What a nanobody meets on the surface of a histidine phosphatase family protein

The surface this nanobody covers is mixed ground: a strand offers its backbone and side chains, with helices and loops on either side. Greasy patches lie close to both positive and negative charges. The target is a histidine phosphatase family protein from Calditrichota, and the sequence may be one domain of it. The structures are computed models, and every change in binding is a prediction, not a measurement.

The target sequence: MPNPLKELFLKRYLNLRLKLIRHGERAYNFADELKKVKNILVLLPVGHEYEEATQDFLKQLGAIFPQGRVSTFVKSTLRKSDLNWMGVPNDTYLKVIQDGQIDLVIDLNQPQDRIVSYLVALSGAPLRLNLAEGEWDDNYNLHFRLPAGASPKQQLAHIGRQLQRLVSA
The starting nanobody: DVQLVESGGGLVQPGGSLRLSCAASESSLSYDMMAWYRQGPGEQRELVAVILNNGTANYADSVKGRFTISRDNAKNMVYLLMSNLRPEDTAVYYCNRGFGDPWGQGTQVTVSS

The two are predicted to dock like this:
């Protein structure tokens, strides 16, 4: 477990940052907001970034969001030296995500990963999607249910269909 | 499964310029967040520049205003244009798909009068 005092500080800091975004969320029509999405960040599980199902999903996002630009991130890209004292990406790396004008973050990690979930909160993205329930659910505002027993390929296909339905609504 | 090969290094005088290239051998880089790192003699490897697929970039403070990261997804290439080079920029430069292992051999940049 991380230092409890550090963890408490991080949670309060993240909640403060999220309050500015959450204030706007109370007025969201998520279908309308999804239609505006241009910049997408997909947070991939370690070791799965080049699988055919993952690549097919990334291509599908281009069809769902025709003006959308997809970038990917995998936690294994980070070394200890790439992390600040809070255990999140250093300012050079984090700031490119924050300046990237990310509209939608899709977290494909199962279970939730602490570093990835903190990055979601720090991204500034108004739309933040998760698949797995967990300790950091408050960092997300779009929660997709996956079919029971679904394979990873089936899960990705389900996510794509649900996004398509919301965008088309 | 993707191999990245760095090139374009060399010996250059202070104030000079170089363009480093990073080529992918097998698959598209079109989604990946890409970065350049460098490691000077006796130093730890440091992040120099990072770029999102949408072209948004950021730089270490030590190189801001002098270096430009760019990408050409159609050619599976990432570049680092280095201008106004200084002796402290001397290092082996590595590109990476966001810092994964293993690292390539890199390309040596030496800035010397």
């Amino acid at each position: 477990m991380p230092n409890p005092l550090k963890e408490l500080f991080l949670k309060r800091y993240l909640n403060l940052r999220l309050k500015l975004i959450r204030h706007g969320e109370r007025a969201y029509n998520f279908a309308d907001e999804l239609k505006k999405v241009k910049n997408i960040l997909v947070l991939l599980p370690v070791g799965h970034e080049y699988e055919e199902a993952t690549q097919d999903f990334l291509k599908q996002l281009g069809a769902i969001f025709p003006q959308g630009r997809v970038s990917t991130f995998v936690k294994s890209t980070l070394r200890k030296s790439d992390l600040n004292w809070m255990g999140v990406p250093n300012d050079t790396y984090l700031k490119v995500i924050q300046d990237g004008q990310i509209d939608l973050v899709i977290d494909l990690n199962q279970p939730q990963d602490r570093i990835v979930s903190y990055l979601v909160a720090l991204s500034g993205a108004p739309l933040r999607l998760n698949l797995a329930e967990g300790e950091w659910d408050d960092n997300y505002n779009l929660h997709f249910r996956l079919p029971a027993g679904a394979s990873p390929k089936q899960q990705l296909a389900h996510i794509g269909r649900q996004l398509q339905r919301l965008v088309s609504a | 499964d993707v191999q990245l090969v760095e090139s374009g290094g060399g010996l250059v005088q202070p104030g000079g310029s170089l363009r480093l290239s990073c080529a992918a051998s097998e698959s598209s880089l079109s989604y990946d967040m890409m970065a350049w790192y460098r490691q000077g003699p006796g130093e730890q490897r440091e992040l120099v520049a990072v770029i999102l697929n949408n072209g948004t970039a950021n730089y270490a403070d030590s190189v801001k205003g002098r270096f430009t990261i760019s990408r050409d997804n159609a050619k599976n290439m990432v570049y680092l244009l280095m201008s106004n080079l200084r002796p402290e920029d001397t290092a082996v430069y590595y590109c990476n798909r966001g810092f994964g292992d293993p690292w390539g051999q890199g390309t040596q940049v030496t800035v010397s009068s």

Numbering simply runs along each chain as shown, not by an antibody scheme. In the starting model, the binder's CDR1 lies along the target's strand: Y31 covers L58 and V70 and pairs with T72 through its backbone, while M33 reaches Y93 and I97. CDR2 crosses V96, with V50, L52, T56 and N58 all touching it. In CDR3, F99 sits on L78 and Y93, and D101 forms a salt bridge with R79. This design is our first reference. A mutant replaces it only if predicted to bind more strongly.

We start with Y31N/R97K/G100L. Y31 in CDR1 covers the target's L58 and V70 and hydrogen-bonds to T72 through its backbone. In CDR3, R97 has no lasting contact and G100 grazes S76 and T77. This mutant is expected to be a weaker binder, so the reference stays. N31 keeps the backbone bonds and L58, and its side chain now bonds to the backbone of V70; K97 and L100 add only glancing contacts. Losing the aromatic ring may matter, but the three mutations can't be separated.

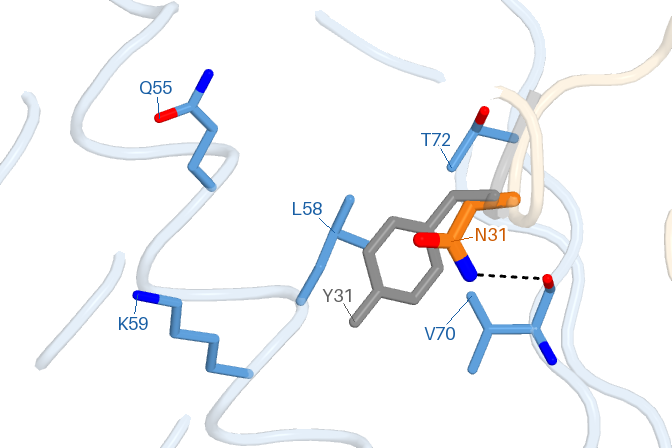
Y31N in close-up, old side chain gray and new one orange, with the target's Q55, L58, K59, V70 and T72 in blue. Dashes in these pictures mark polar contacts in a single prediction; the discussion ignores those that don't recur across predictions.

Next is T56L, alone, in CDR2. T56 touches the target's V96, D99 and G100. The mutant is expected to be a much weaker binder, and the reference stays. L56 still reaches D99 and G100 but leaves V96. A likely reason is that a bulkier, greasy side chain suits the charged D99 poorly.

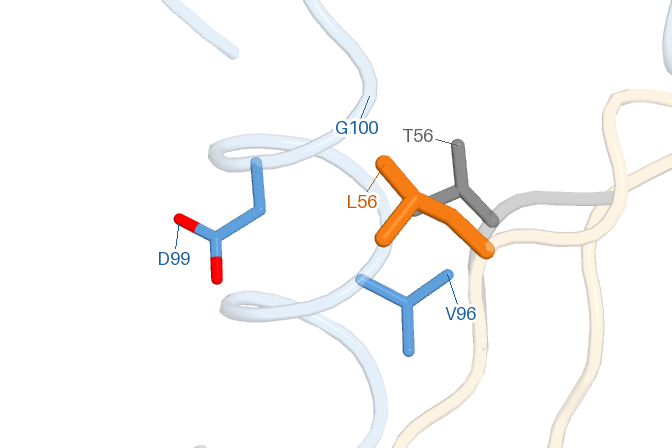
T56L in close-up, with the target's V96, D99 and G100.

Y31T/V50I/N58S returns to Y31, with its L58 and V70 contacts. It also changes two CDR2 residues: V50, which touches the target's Y93 and V96, and N58, whose side chain bonds to the backbone of T92 and lies on K95 and V96. Predicted binding hardly moves, and the reference stays. T31 keeps only a backbone pairing with T72, while I50 and S58 largely preserve their contacts. G98 gains a backbone bond to V74, which may offset some of the loss.

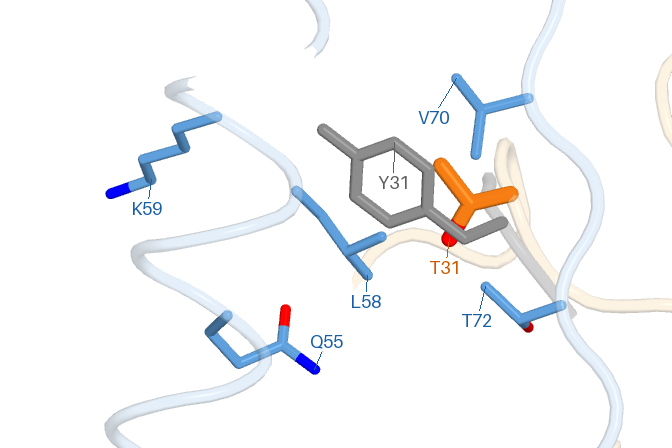
Y31T in close-up, with the target's Q55, L58, K59, V70 and T72.

Now N53A, alone in CDR2. The N53 side chain hydrogen-bonds to the backbone of the target's V70 and touches V70 and S71; its own backbone bonds to S71. This mutant is expected to be a stronger binder, and it becomes the reference. A53 keeps the backbone bond and the contact with S71, but gives up the side-chain bond. Perhaps burying a polar side chain here costs more than its bond returns.

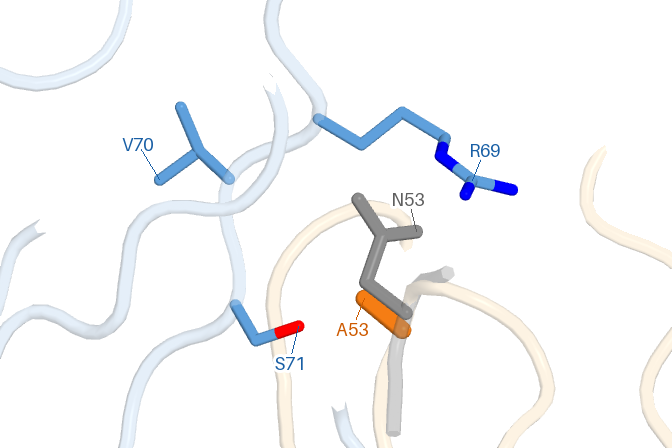
N53A in close-up, with the target's R69, V70 and S71.

S30G is a single mutation in CDR1, where S30 just grazes the target's V70. The prediction is a weaker binder, so the reference is unchanged. G30 grazes V70 as well, so the contacts don't explain the result.

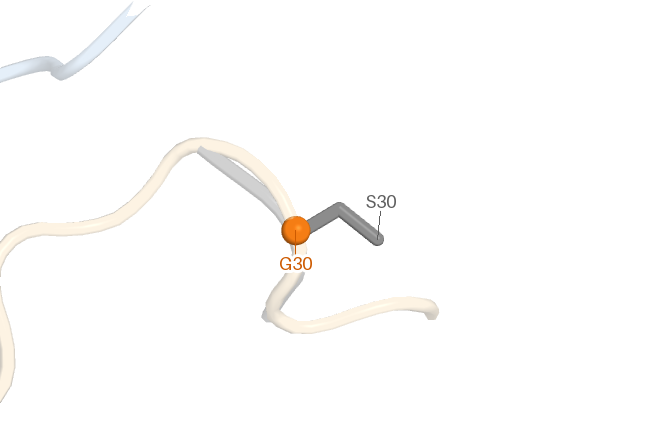
S30G in close-up, where no target residue is close enough to be drawn.

Y31E/Y59W comes next. Y31 still covers the target's L58 and V70 and bonds to T72 through its backbone; Y59, in CDR2, brushes T92. Much weaker binding is expected, and the reference holds. E31 keeps its backbone bonds but loses L58 and V70, and W59 only brushes T92. A negative charge probably sits badly beside those greasy residues, though W59 may share the blame.

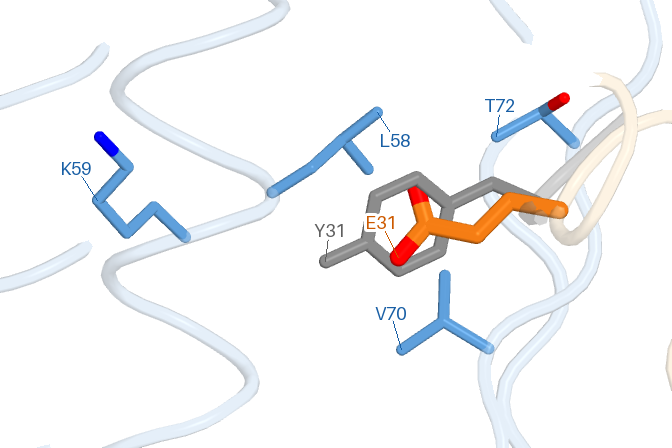
Y31E in close-up, with the target's L58, K59, V70 and T72.

M33Y/N58Q changes CDR1 and CDR2. M33 pairs with the target's T72 through its backbone and lies on F73, Y93 and I97; N58 bonds to the backbone of T92 and touches K95 and V96. The mutant is expected to be a weaker binder, and the reference stays. Y33 gains a hydrogen bond to T77 and Q58 one to D99, but the bonds to T72 and T92 go, as does Y37's bond to D82. The new polar contacts seem not to repay those losses.

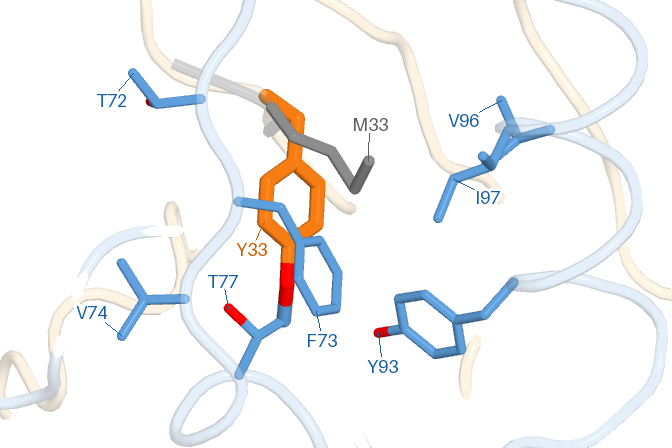
M33Y in close-up, with the target's T72, F73, V74, T77, Y93, V96 and I97.

In D32E/N58Y/Y59I, D32 hydrogen-bonds to the target's T72, N58 bonds to the backbone of T92, and Y59 brushes T92. Predicted binding falls sharply, and the reference stays. E32 only grazes T72, Y58 lies on T92, K95 and V96 without the hydrogen bond, and I59 finds no lasting contact. The lost polar bonds are a plausible cause, but no mutation is isolated.

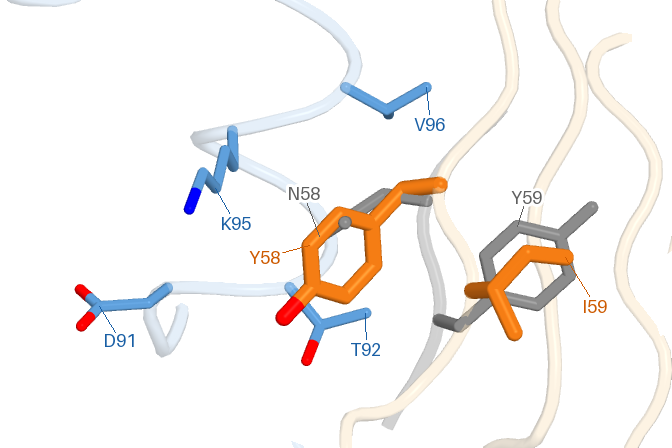
N58Y and Y59I in close-up, with the target's D91, T92, K95 and V96.

L52V stands alone in CDR2, where L52 lies against the target's S71 and V96. A much weaker binder is expected, so nothing is carried forward. V52 holds V96 but not S71, and the backbone pairing of M33 with T72 disappears. Valine's smaller greasy surface may fill this spot less well.

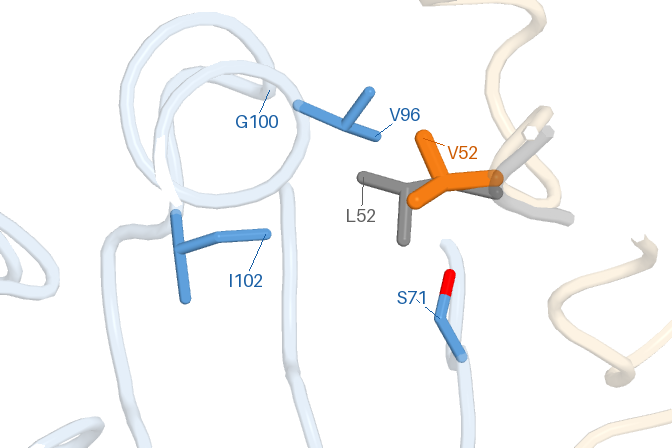
L52V in close-up, with the target's S71, V96, G100 and I102.

S30Y/F99Y pairs CDR1 with CDR3. S30 grazes the target's V70, and F99 now lies on L44 and V74. This mutant is expected to be a stronger binder and becomes the reference. Yet Y30 has no lasting contact and Y99 only grazes S76. Elsewhere, N54 gains a backbone bond to S71 and D101 a bond to Y50. These may help, but the contacts of the mutated residues don't explain the gain.

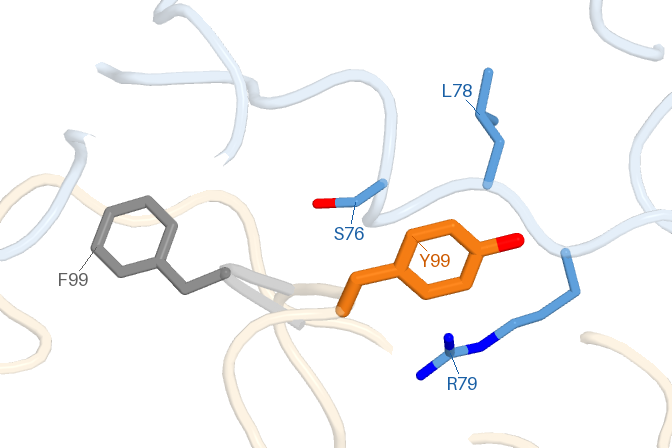
F99Y in close-up, the old binder laid onto the new pose, with the target's S76, L78 and R79.

A57S is a single CDR2 mutation; A57 brushes the target's V96. Expected binding is about level with the reference, which stays. S57 brushes V96 too, so a small polar group appears to be tolerated.

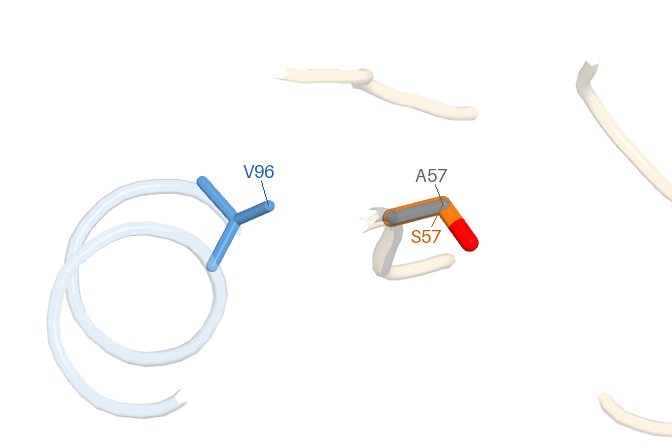
A57S in close-up, with the target's V96.

L52F/R97L/D101S touches CDR2 and CDR3. L52 lies on the target's V96, R97 bonds to Y50 and, through its backbone, to T77, and D101 also bonds to Y50. The mutant is expected to be a far weaker binder, and the reference stays. The model settles on no reliable arrangement, so there are no new contacts to interpret and no single culprit.

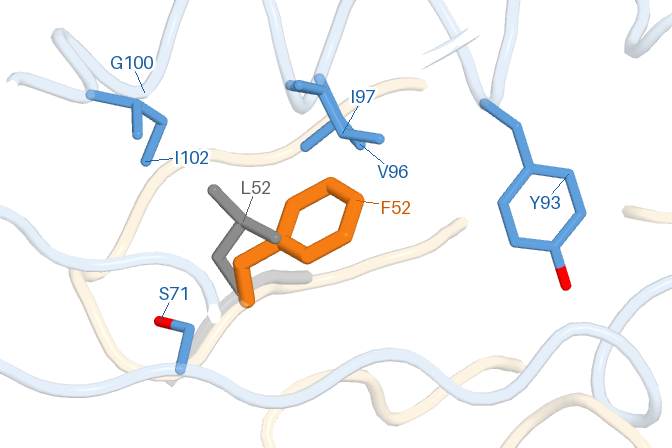
L52F in close-up, laid onto the earlier design's pose, with the target's S71, Y93, V96, I97, G100 and I102.

N58A tests position 58 alone. N58 bonds to the backbone of the target's T92 and touches V96. Expected binding is essentially the same, and the reference stays. A58 loses the bond but rests on T92, K95 and V96, which may balance the account.

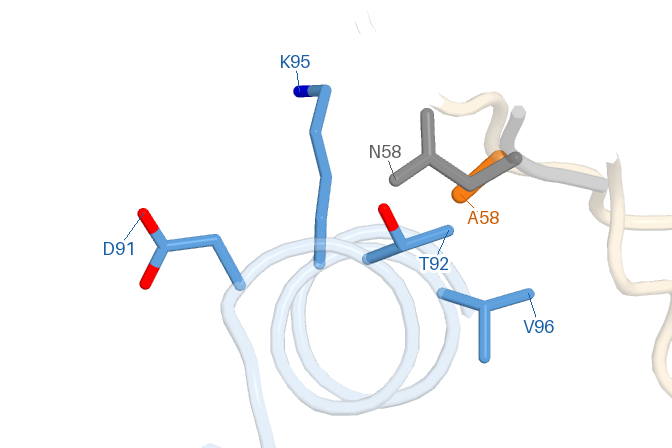
N58A in close-up, with the target's D91, T92, K95 and V96.

In A53V/N96Q/G98M, A53 bonds to the target's S71 through its backbone, while in CDR3 N96 bonds to R79 and G98 grazes S76, T77 and R79. Weaker binding is predicted, and the reference stays. V53 adds V70 and M98 reaches F73 and Y93, but Q96 loses R79 and merely grazes T77. That lost polar bond may outweigh the extra greasy contact.

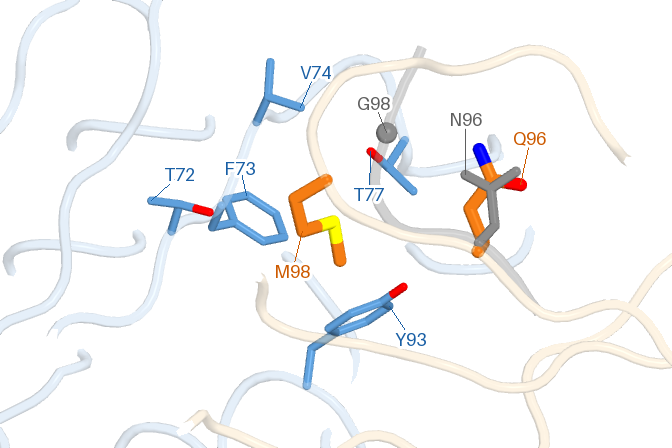
G98M and N96Q in close-up, the old binder laid onto the new pose, with the target's T72, F73, V74, T77 and Y93.

Y31V/Y99T removes two aromatic rings. Y31 covers the target's L58 and V70 and bonds to T72 through its backbone; Y99 grazes S76. The mutant is expected to be a weaker binder, leaving the reference in place. V31 keeps V70 and one backbone pairing but loses L58, and T99 only grazes L44, V74 and T77. Valine's smaller surface may be part of the reason.

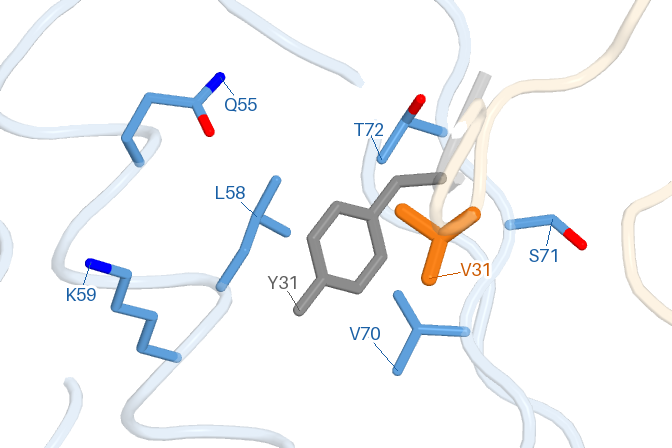
Y31V in close-up, with the target's Q55, L58, K59, V70, S71 and T72.

Y59R/G98P/D101N takes in CDR2 and CDR3. Y59 brushes the target's T92, G98 grazes S76, T77 and R79, and D101 bonds to Y50. This mutant is expected to be a stronger binder, and it becomes the reference. R59 still only brushes T92, P98 rests on T72, and N101 trades its bond to Y50 for a light touch on H48. Meanwhile Y99 moves onto L44 and bonds to the backbone of P45. That new contact may contribute, but credit can't be divided among the three mutations.

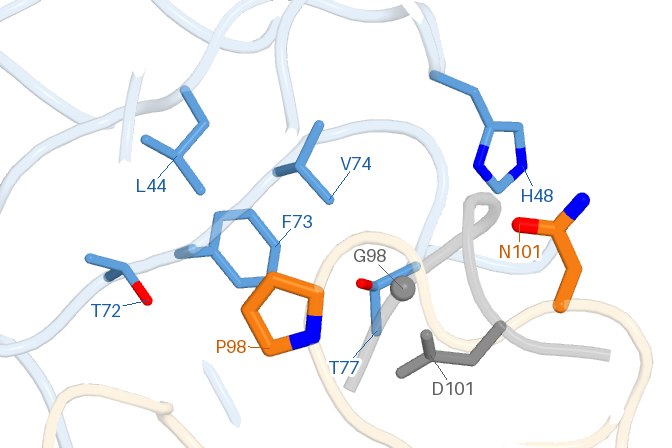
G98P and D101N in close-up, the old binder laid onto the new pose, with the target's L44, H48, T72, F73, V74 and T77.

A53Y/A57L enlarges two CDR2 residues. A53 bonds to the target's R69 and S71 through its backbone and touches S71; A57 brushes V96. Much weaker binding is expected, and the reference stays. No dependable arrangement emerges, so there are no contacts to compare; two bulkier side chains may simply not fit.

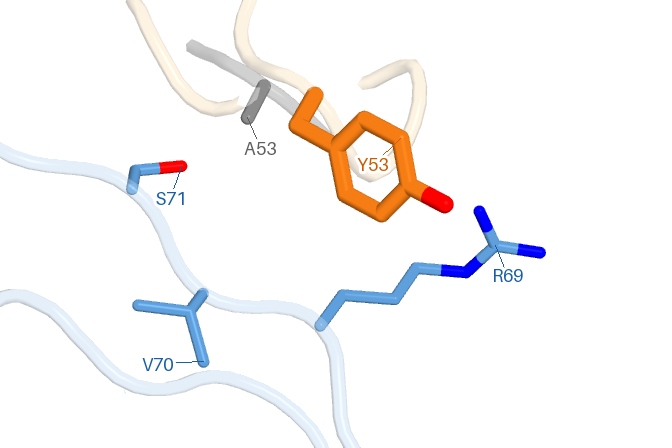
A53Y in close-up, with the target's R69, V70 and S71.

The best design is therefore the reference carrying S30Y, N53A, Y59R, G98P, F99Y and D101N, expected to be a far stronger binder than the starting nanobody.

The best design: DVQLVESGGGLVQPGGSLRLSCAASESSLYYDMMAWYRQGPGEQRELVAVILANGTANRADSVKGRFTISRDNAKNMVYLLMSNLRPEDTAVYYCNRPYGNPWGQGTQVTVSS

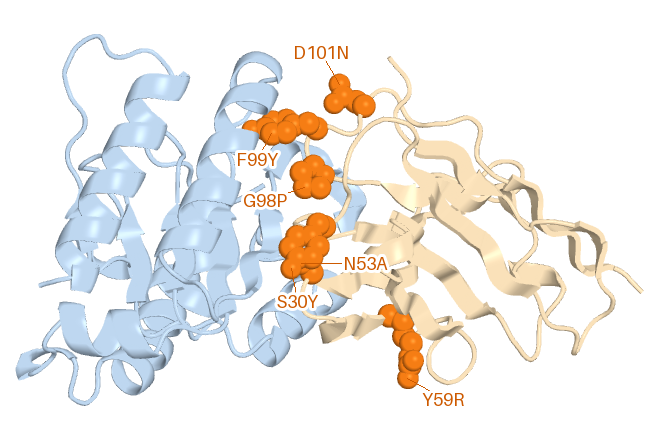
The whole complex, target pale blue and binder pale orange, with the side chains that differ from the start as orange spheres.

So what does this target want from a binder? In CDR1, the predictions favor an aromatic tyrosine at 31 over the target's L58 and V70. Threonine came out level in company, while asparagine, valine and especially glutamate appeared in weaker mutants. They also favor keeping D32 on T72 and a greasy M33 near F73, Y93 and I97, though changes there were tested only in combination. Glycine at 30 is best avoided.

In CDR2, the clearest advice is to keep leucine at 52 against S71 and V96, and a small, polar threonine at 56 beside D99 and G100. Position 53 favors small alanine against S71; valine and tyrosine appeared only in weaker combinations. N54, never changed, bonds to N39 and the backbone of G100, and is sensibly kept. Position 58 is more forgiving, since alanine matches asparagine, but larger side chains there came with weaker mutants.

In CDR3, the predictions favor P98 on T72 and Y99 against L44, G47 and E51, with its bond to P45. Both arrived alongside other mutations, so treat them as promising partners, not proven causes.